# Fitting a minibinder to a Clostridium Se/S carrier-like protein

The target is a putative Se/S carrier protein-like domain-containing protein from Clostridium, possibly a single domain of it. Every structure and outcome here is computed, and none comes from an assay.

Target sequence: MYKNEQSQCLLVFASRNQAVFLFNKLIKKGYKVKLISTPCSISAGCTQSIKFMENDIQAIMAEAKNSNMIIKGIYQITKNGAKYSYIKII

Starting design, a 94-residue minibinder: STKRILRRLVKIMEKHMSKKNRKMLKKMIKEMPSKELLKNIKKAIKNAKKIAKKNPKKYRLFIGPKDKKGKIEVLPFRISKKDLKKLIKIVKNQ

In silico complex, binder last:
Amino acid sequence: MYKNEQSQCLLVFASRNQAVFLFNKLIKKGYKVKLISTPCSISAGCTQSIKFMENDIQAIMAEAKNSNMIIKGIYQITKNGAKYSYIKII
Amino acid sequence: STKRILRRLVKIMEKHMSKKNRKMLKKMIKEMPSKELLKNIKKAIKNAKKIAKKNPKKYRLFIGPKDKKGKIEVLPFRISKKDLKKLIKIVKNQ
């Protein structure tokens, strides 16, 4: 295994309130997640997104669906040096 | 011919899937219209090409979602470069 950590993903919402609500639920359930400002390359608005480890994608999407969240997309986060890029995967 | 194309794609993809994800894929095949599932697999292949371009040697597929308002089934799995090329070829020759 030549990598020490798995890729991170970003769950992007239509509204900031949805991101905060699901984030709090995920924290209470013990998921390793972070609430971040949505990158400007993804959305021009003042929205928030949930950053999570790629391996949790199925469980986190199930929680989002059970909470009736409106998902704009899921992105894989790629770091090249100091620069981040985001590839939409869902 | 949509079902024939799906069968070819699934045969290649399932070799790379966990037991859990193979079960989930079988459920998708049974429950989703073949046309919609093929569309989602084509999108997954397109995104895998983008991932590999940005992250050399990272060959990953993410199949989903099943429904905007319903339950989303996301099938993540790694794939070899050789088999990703096979998937691309099958979709292109359609």
């Amino acid at each position: 295994m030549y990598k020490n950590e798995q890729s991170q993903c970003l769950l992007v919402f239509a509204s900031r309130n949805q991101a905060v609500f699901l984030f709090n639920k995920l924290i209470k359930k013990g998921y390793k997640v972070k609430l971040i400002s949505t990158p400007c390359s993804i959305s021009a608005g003042c929205t928030q997104s949930i950053k999570f480890m790629e391996n949790d994608i199925q469980a986190i999407m199930a929680e989002a669906k059970n909470s009736n969240m409106i998902i704009k997309g899921i992105y894989q986060i790629t770091k090249n040096g100091a620069k981040y890029s985001y590839i939409k995967i869902i | 011919s949509t079902k024939r194309i799906l069968r070819r794609l699934v045969k290649i993809m399932e070799k790379h899937m966990s037991k859990k994800n193979r079960k989930m894929l079988k459920k998708m095949i049974k429950e989703m219209p073949s046309k919609e599932l093929l569309k989602n697999i084509k999108k997954a292949i397109k995104n895998a090409k983008k991932i590999a371009k940005k992250n050399p040697k990272k060959y990953r597929l993410f199949i989903g979602p099943k429904d905007k308002k319903g339950k989303i089934e996301v099938l993540p799995f790694r794939i070899s470069k050789k088999d990703l090329k096979k998937l691309i070829k099958i979709v292109k020759n359609q």

Residues belong to the binder unless identified as the target's. In the starting design, F62, I72, V74 and P76, on two strands and the intervening loop, cover a largely hydrophobic patch around target I57, M61, I89 and I90. Beside it, R60 forms a salt bridge with target E54. The binder's third helix rests K50, I51 and K54 against target I87, while N47 hydrogen bonds to the target backbone.

Each candidate is made from and compared with the parent sequence, the best design so far.

## The strands and their neighbouring loops

Q: Is predicted binding better after G64L, or not?

A: It is predicted to be worse. Loop residue G64 only grazes target I90, and with leucine the binder has no reliable pose. The loop may need glycine's small size or flexibility. The starting design remains the parent sequence.

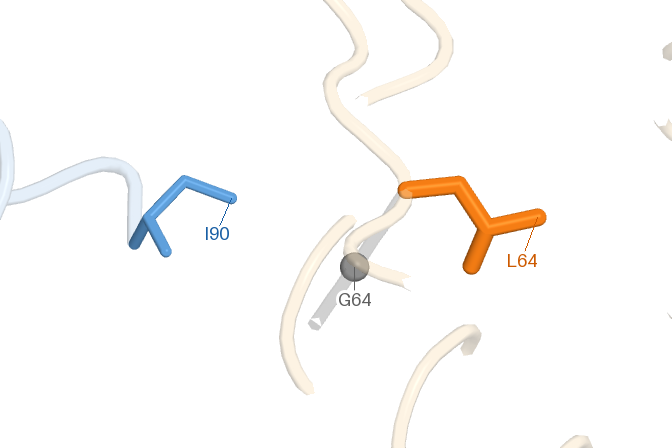
G64L is overlaid on the earlier pose near target I90, with the old side chain gray, the new one orange and target residues blue. The close-ups each come from a single predicted structure, whose polar contacts are dashed; the text counts only contacts that most of the models share.

Q: Should I expect R60E to boost binding?

A: No, expect a steep decline. R60, on the first strand, pairs with target E54, whereas the glutamate version cannot be placed with confidence. The likely cause is that an attraction becomes a repulsion between acids.

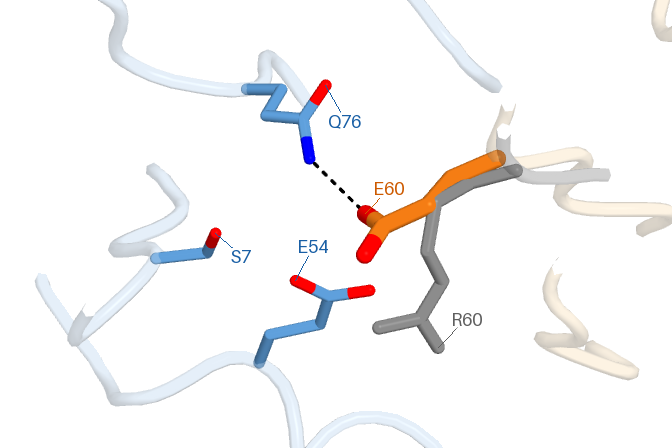
R60E is shown with target S7, E54 and Q76.

Q: If N55Y+I72W were made, would you call the result a stronger or weaker binder?

A: Weaker, by prediction. Y55 still lies against target T78 but lacks asparagine's hydrogen bond to it. W72 gives up isoleucine's packing on target M61 and merely brushes target K65. I51, K54 and K58 also lose contacts. Either bulky loop mutation could be responsible.

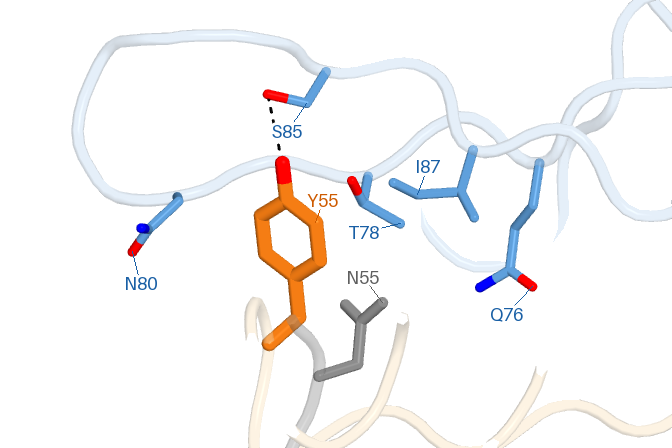
N55Y is shown with target Q76, T78, N80, S85 and I87.

Q: How would you characterise the impact of N55L+G70D on the bound state?

A: The modelled bound state is greatly destabilised, leaving no dependable pose. In the parent sequence, N55 hydrogen bonds to target T78, and the G70 backbone to target K65. Leucine's side chain cannot hydrogen bond, and aspartate may restrict the loop, but their effects are not separated.

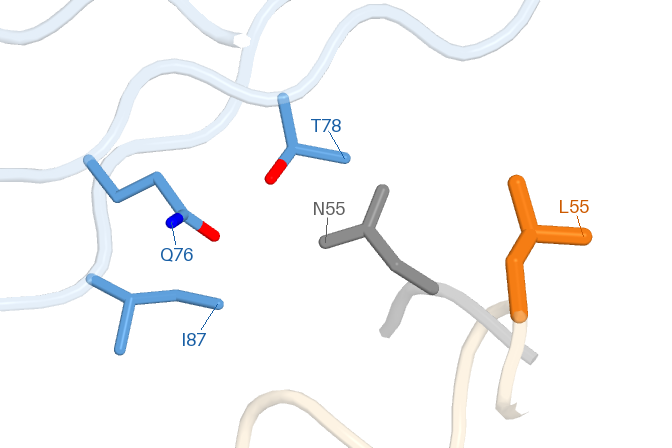
N55L is overlaid on the earlier pose beside target Q76, T78 and I87.

Q: Is F62V an upgrade?

A: No, a large predicted downgrade. The F62 ring reaches from the first strand to target E54, I57 and I89. Valine is probably too short to fill that space, and the binder's placement becomes uncertain.

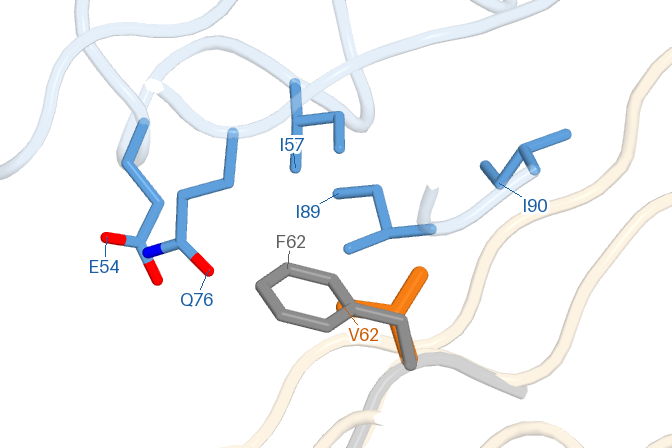
F62V is shown among target E54, I57, Q76, I89 and I90.

Q: Is predicted binding better after K71L, or not?

A: Better, yes, in the prediction. Lysine at this loop position only skims target K65, a like charge, while leucine settles against the hydrophobic target M61, plausibly a better chemical match. N47 gains packing on target I89 and I72 a backbone hydrogen bond to target K65, although N55 stops packing on target T78. K71L is carried forward into the parent sequence.

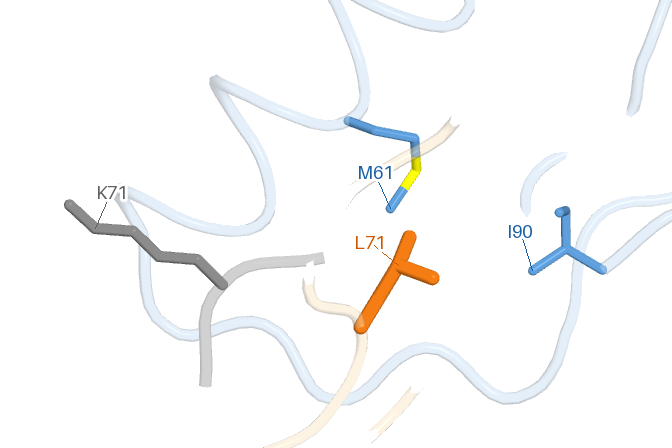
K71L is shown near target M61 and I90, with the old binder overlaid on the new pose.

## The third helix and second strand

Q: Should I expect K43E+E73S to boost binding?

A: No, expect a decline. Helix residue K43 sits near the like charge of target K88, and strand residue E73 lightly touches target Q58. Neither replacement finds a lasting contact, and I51 loses its packing on target I87. Removing an apparent repulsion is not enough in this pairing.

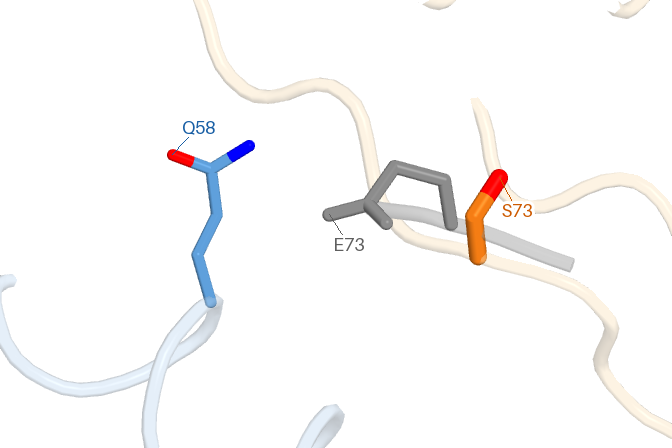
E73S is shown beside target Q58.

Q: Would I72L+P76Y make a stronger or weaker binder?

A: Neither; predicted binding is comparable to before. On the second strand, Y76 keeps proline's packing against target I57 and Q58 and adds hydrogen bonds and packing with target E54 and N55. However, L72 loses the backbone hydrogen bond to target K65 and hardly reaches target M61, while N47 and K54 lose packing. Gains and losses may cancel, and neither mutation is kept.

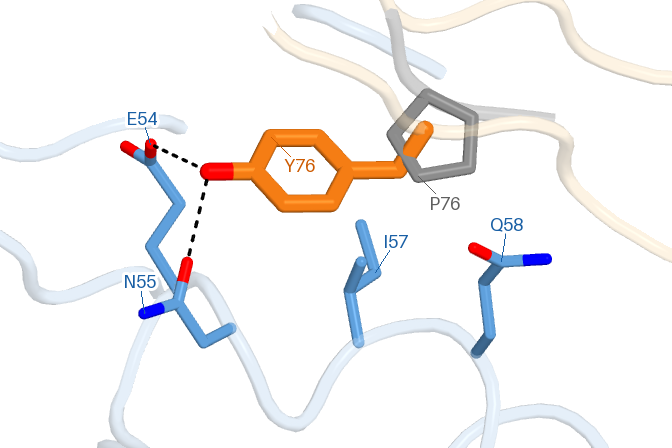
P76Y is shown with target E54, N55, I57 and Q58.

Q: How would you characterise the impact of I63V+P76Y on the bound state?

A: The modelled bound state is greatly stabilised. Y76 again extends beyond proline's reach to target E54 and N55, and now also makes a backbone hydrogen bond to target Q58. Position 63, on the first strand, just grazes target I90 before and after. L71 moves from target M61 to target K65 and N68, I72 trades its backbone hydrogen bond for packing on target M61, and N47 stops packing on target I89.

Tyrosine's ring and hydroxyl seem well suited to this partly polar surface, though its contribution is not isolated. Both mutations join K71L in the parent sequence.

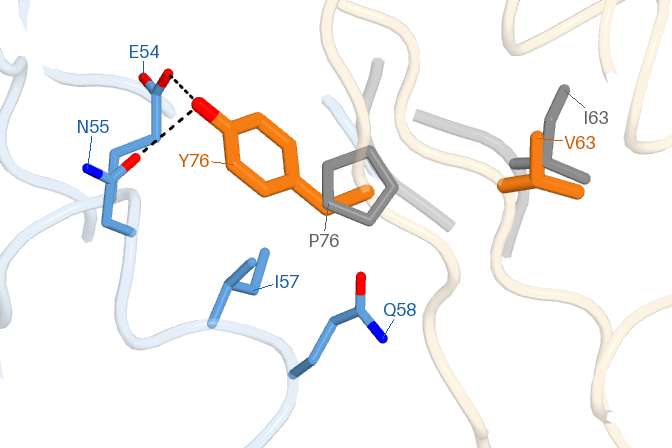
I63V+P76Y is shown with target E54, N55, I57 and Q58.

Q: Is V63Y+Y76L an upgrade?

A: No, a severe predicted downgrade. L76 loses tyrosine's hydrogen bonds and only skims target I57 and Q58. Y63 lacks even valine's faint contact with target I90, and K43 comes near the like charge of target K88. Losing Y76 is the more visible explanation, but Y63 may also cost something.

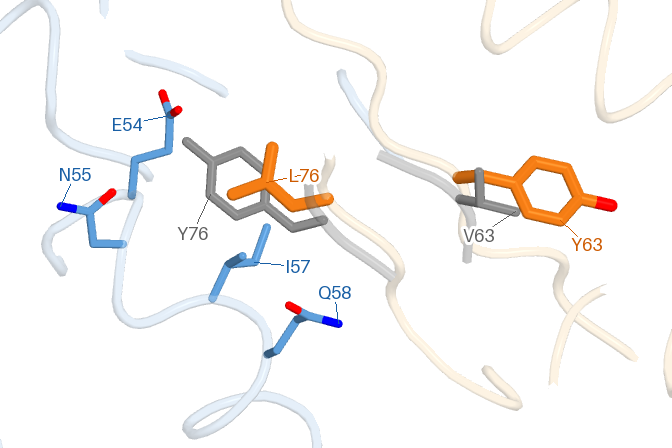
V63Y+Y76L is shown with target E54, N55, I57 and Q58.

Q: Is predicted binding better after K50R+I51L, or not?

A: It is computed to be worse. On the third helix, K50 lies against target I87, whereas R50 only brushes target I87 and K88. L51 keeps isoleucine's contacts with target Q76 and I87 and adds target I89, but Y76 stops packing on target N55. Even conservative mutations can apparently unsettle this fit.

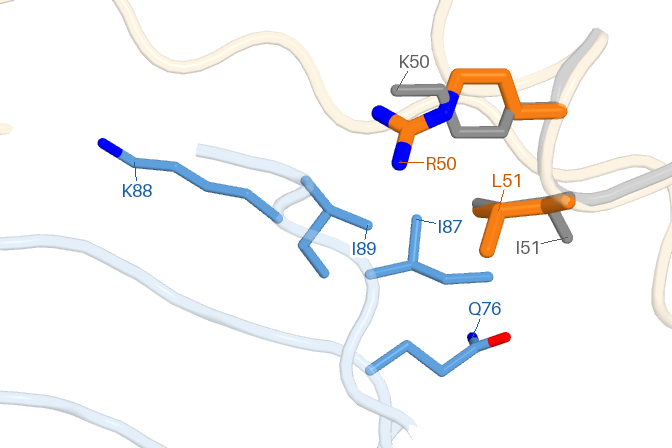
K50R+I51L is shown with target Q76, I87, K88 and I89.

Q: Should I expect L71K+Y76R to boost binding?

A: No, expect a sharp decline. The candidate removes both the leucine against target K65 and N68 and the tyrosine spanning target E54, N55, I57 and Q58. No trustworthy pose emerges. Arginine could in principle pair with target E54, but nothing here suggests that it compensates.

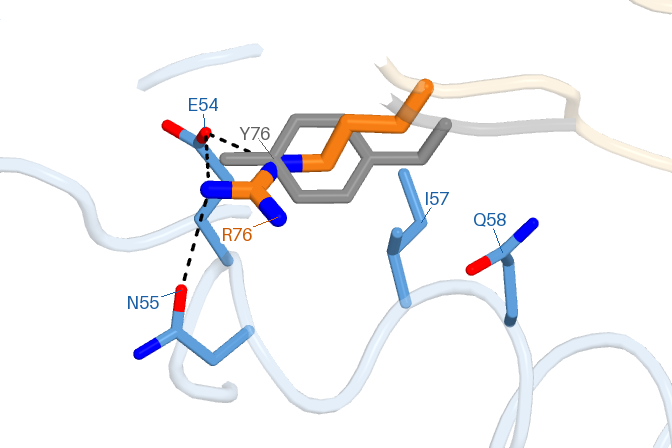
Y76R is shown with target E54, N55, I57 and Q58.

## The end of the third helix and the adjoining loop

Q: If K58H+V63Y were made, would the binder be stronger or weaker?

A: Much weaker, by prediction. Loop position 58 exchanges a hydrogen bond to target S7 for bonds to target E54 and Q76, while Y63, like valine, scarcely meets target I90. These contacts do not explain the drop. Lost positive charge or extra bulk on the strand might.

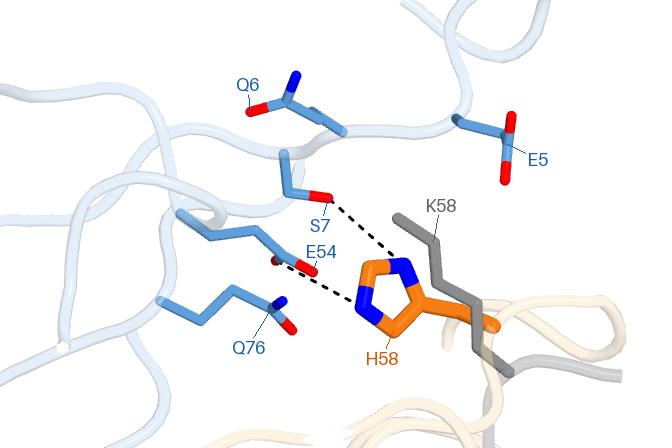
K58H is shown with target E5, Q6, S7, E54 and Q76.

Q: What is the impact of K54A on the bound state?

A: The modelled bound state is destabilised. K54 rests on target I87, while alanine contacts target T78 instead. Lysine's long hydrocarbon stem probably covers the target isoleucine in a way that a methyl group cannot.

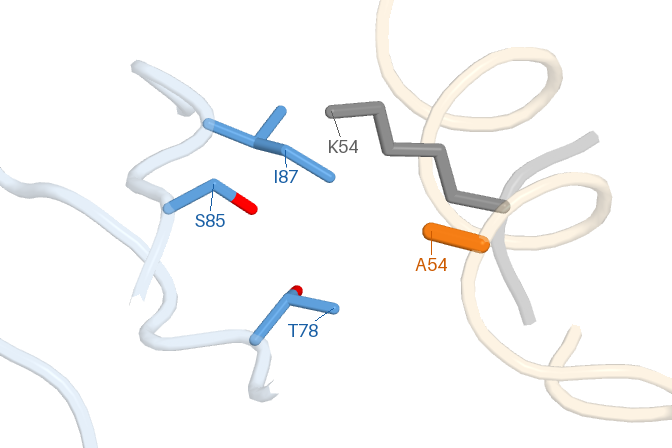
K54A is shown with target T78, S85 and I87.

## The hydrophobic patch and its margins

Q: Is I72L an upgrade?

A: No, a large predicted downgrade. In the current parent sequence, I72 nestles against target M61, I71 and I90. Leucine loses target I90, and Y76 loses its backbone hydrogen bond to target Q58. The two side chains are isomers, so the branch point seems to matter. This also suggests that I72L masked a benefit from tyrosine in I72L+P76Y.

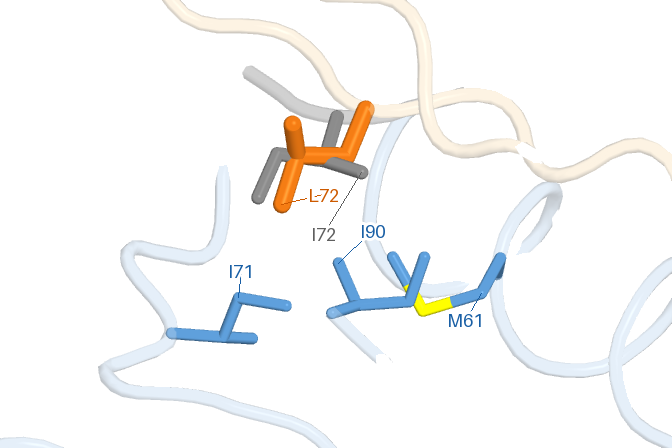
I72L is shown among target M61, I71 and I90.

Q: Is predicted binding better after N47D+V74A, or not?

A: It is predicted to be far worse, with no secure placement. N47 hydrogen bonds to the backbone of target K88 and I89, and V74 fits against target I57, M61 and I90. Aspartate lacks asparagine's hydrogen bond donor, and alanine covers less surface than valine, so either could do the damage.

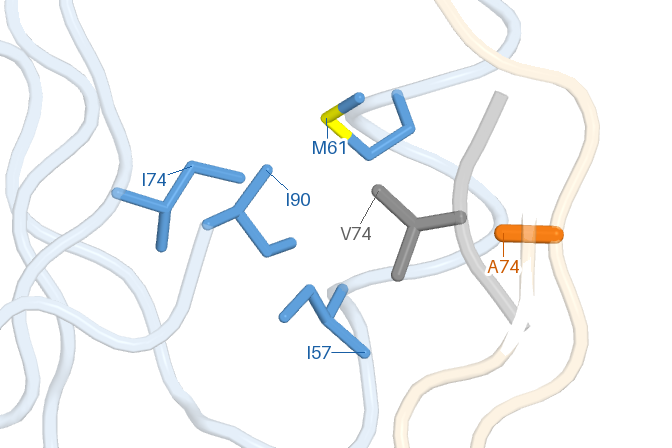
V74A is shown among target I57, M61, I74 and I90.

Q: Should I expect V74S+Y76Q to boost binding?

A: No, expect a large decline. V74 and Y76 both lie against target I57 and make backbone hydrogen bonds to target Q58. With serine and glutamine the pose is unresolved, probably because these polar side chains cover the hydrophobic patch poorly.

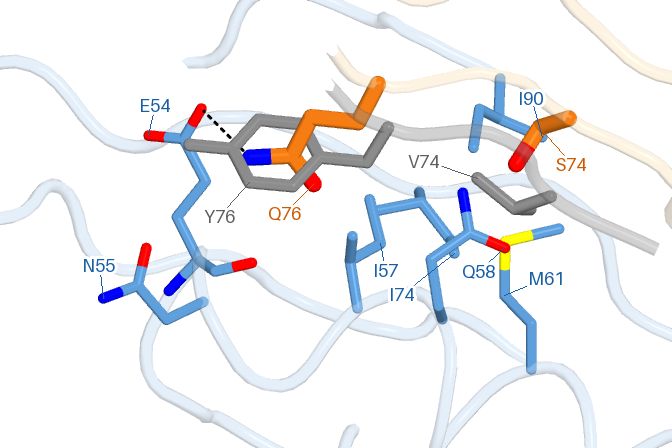
V74S+Y76Q is shown with target residues including E54, I57, Q58, M61 and I90.

Q: Would K58Y+G64D give a stronger or weaker binder?

A: Far weaker, as computed. Y58 loses lysine's hydrogen bond to target S7 and finds no steady partner. D64 presses on target I90, which glycine only grazes, and R60 gains packing on target E54, but K54, L71 and V74 all lose some packing. A charge against a hydrophobic residue may be costly, although K58Y could share the blame.

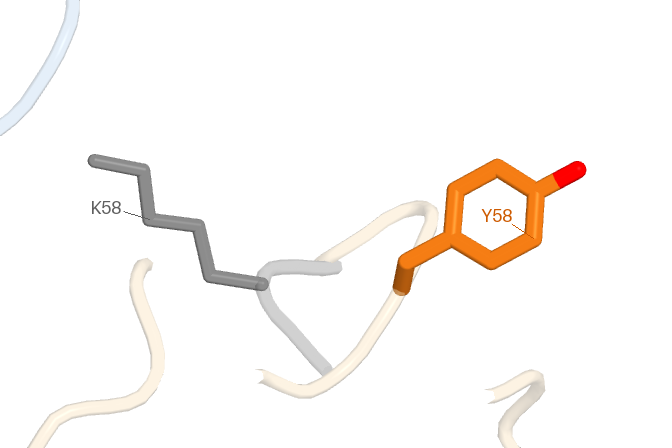
K58Y is shown with the old binder overlaid on the new pose and no target residue close enough to draw.

Q: How would you characterise the impact of K58E+L71M on the bound state?

A: The modelled bound state is strongly destabilised, and the pose shifts. E58 loses the hydrogen bond to target S7, while M71 leaves target K65 and N68 for target M61 and I71. I51, R60 and F62 gain contacts, but N47, K50 and I51 lose their respective holds on target K88, I87 and Q76. An acid near target E54 may be unfavourable, though neither mutation is tested alone.

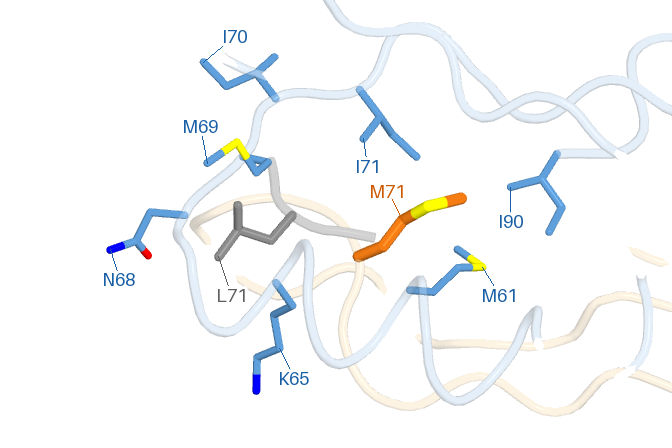
L71M is shown with target residues including M61, K65, N68 and I71.

## The whole interface

The best design overall is I63V+K71L+P76Y. It is predicted to bind far better than the starting design, and its interface is modelled with confidence.

Final sequence: STKRILRRLVKIMEKHMSKKNRKMLKKMIKEMPSKELLKNIKKAIKNAKKIAKKNPKKYRLFVGPKDKKGLIEVLYFRISKKDLKKLIKIVKNQ

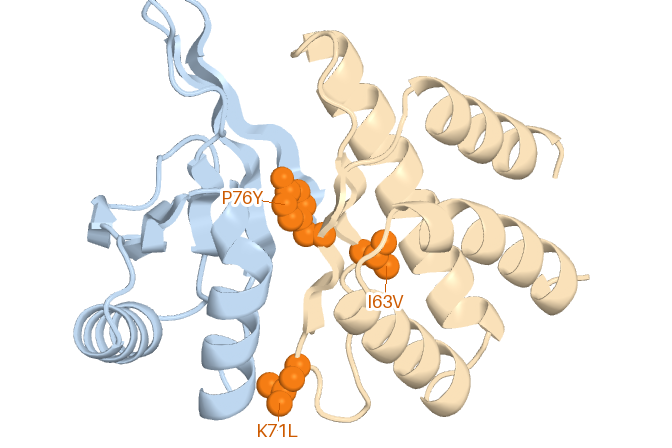
The final complex is shown with the target pale blue, the binder pale orange and the side chains of I63V+K71L+P76Y as orange spheres.

The predictions favor closely fitting hydrophobic side chains over target I57, M61, I89 and I90: a ring at binder position 62, isoleucine rather than leucine at 72, and probably valine at 74. Nearby, they prefer leucine to lysine at 71. At the polar margin, they favor arginine at 60 opposite target E54 and, on the evidence of paired mutations, tyrosine at 76, which combines packing with hydrogen bonding. Along the third helix, they favor the long K54 side chain over target I87, and probably keeping N47, K50 and I51.

The predictions argue against an acid at binder position 60, shortening 54 or 62, and replacing glycine at 64. Less directly, they discourage bulk at 63, small or polar residues at 74, and replacing N55 or K58. Above all, they favor additions that leave the packing of the binder's strands and helix largely intact.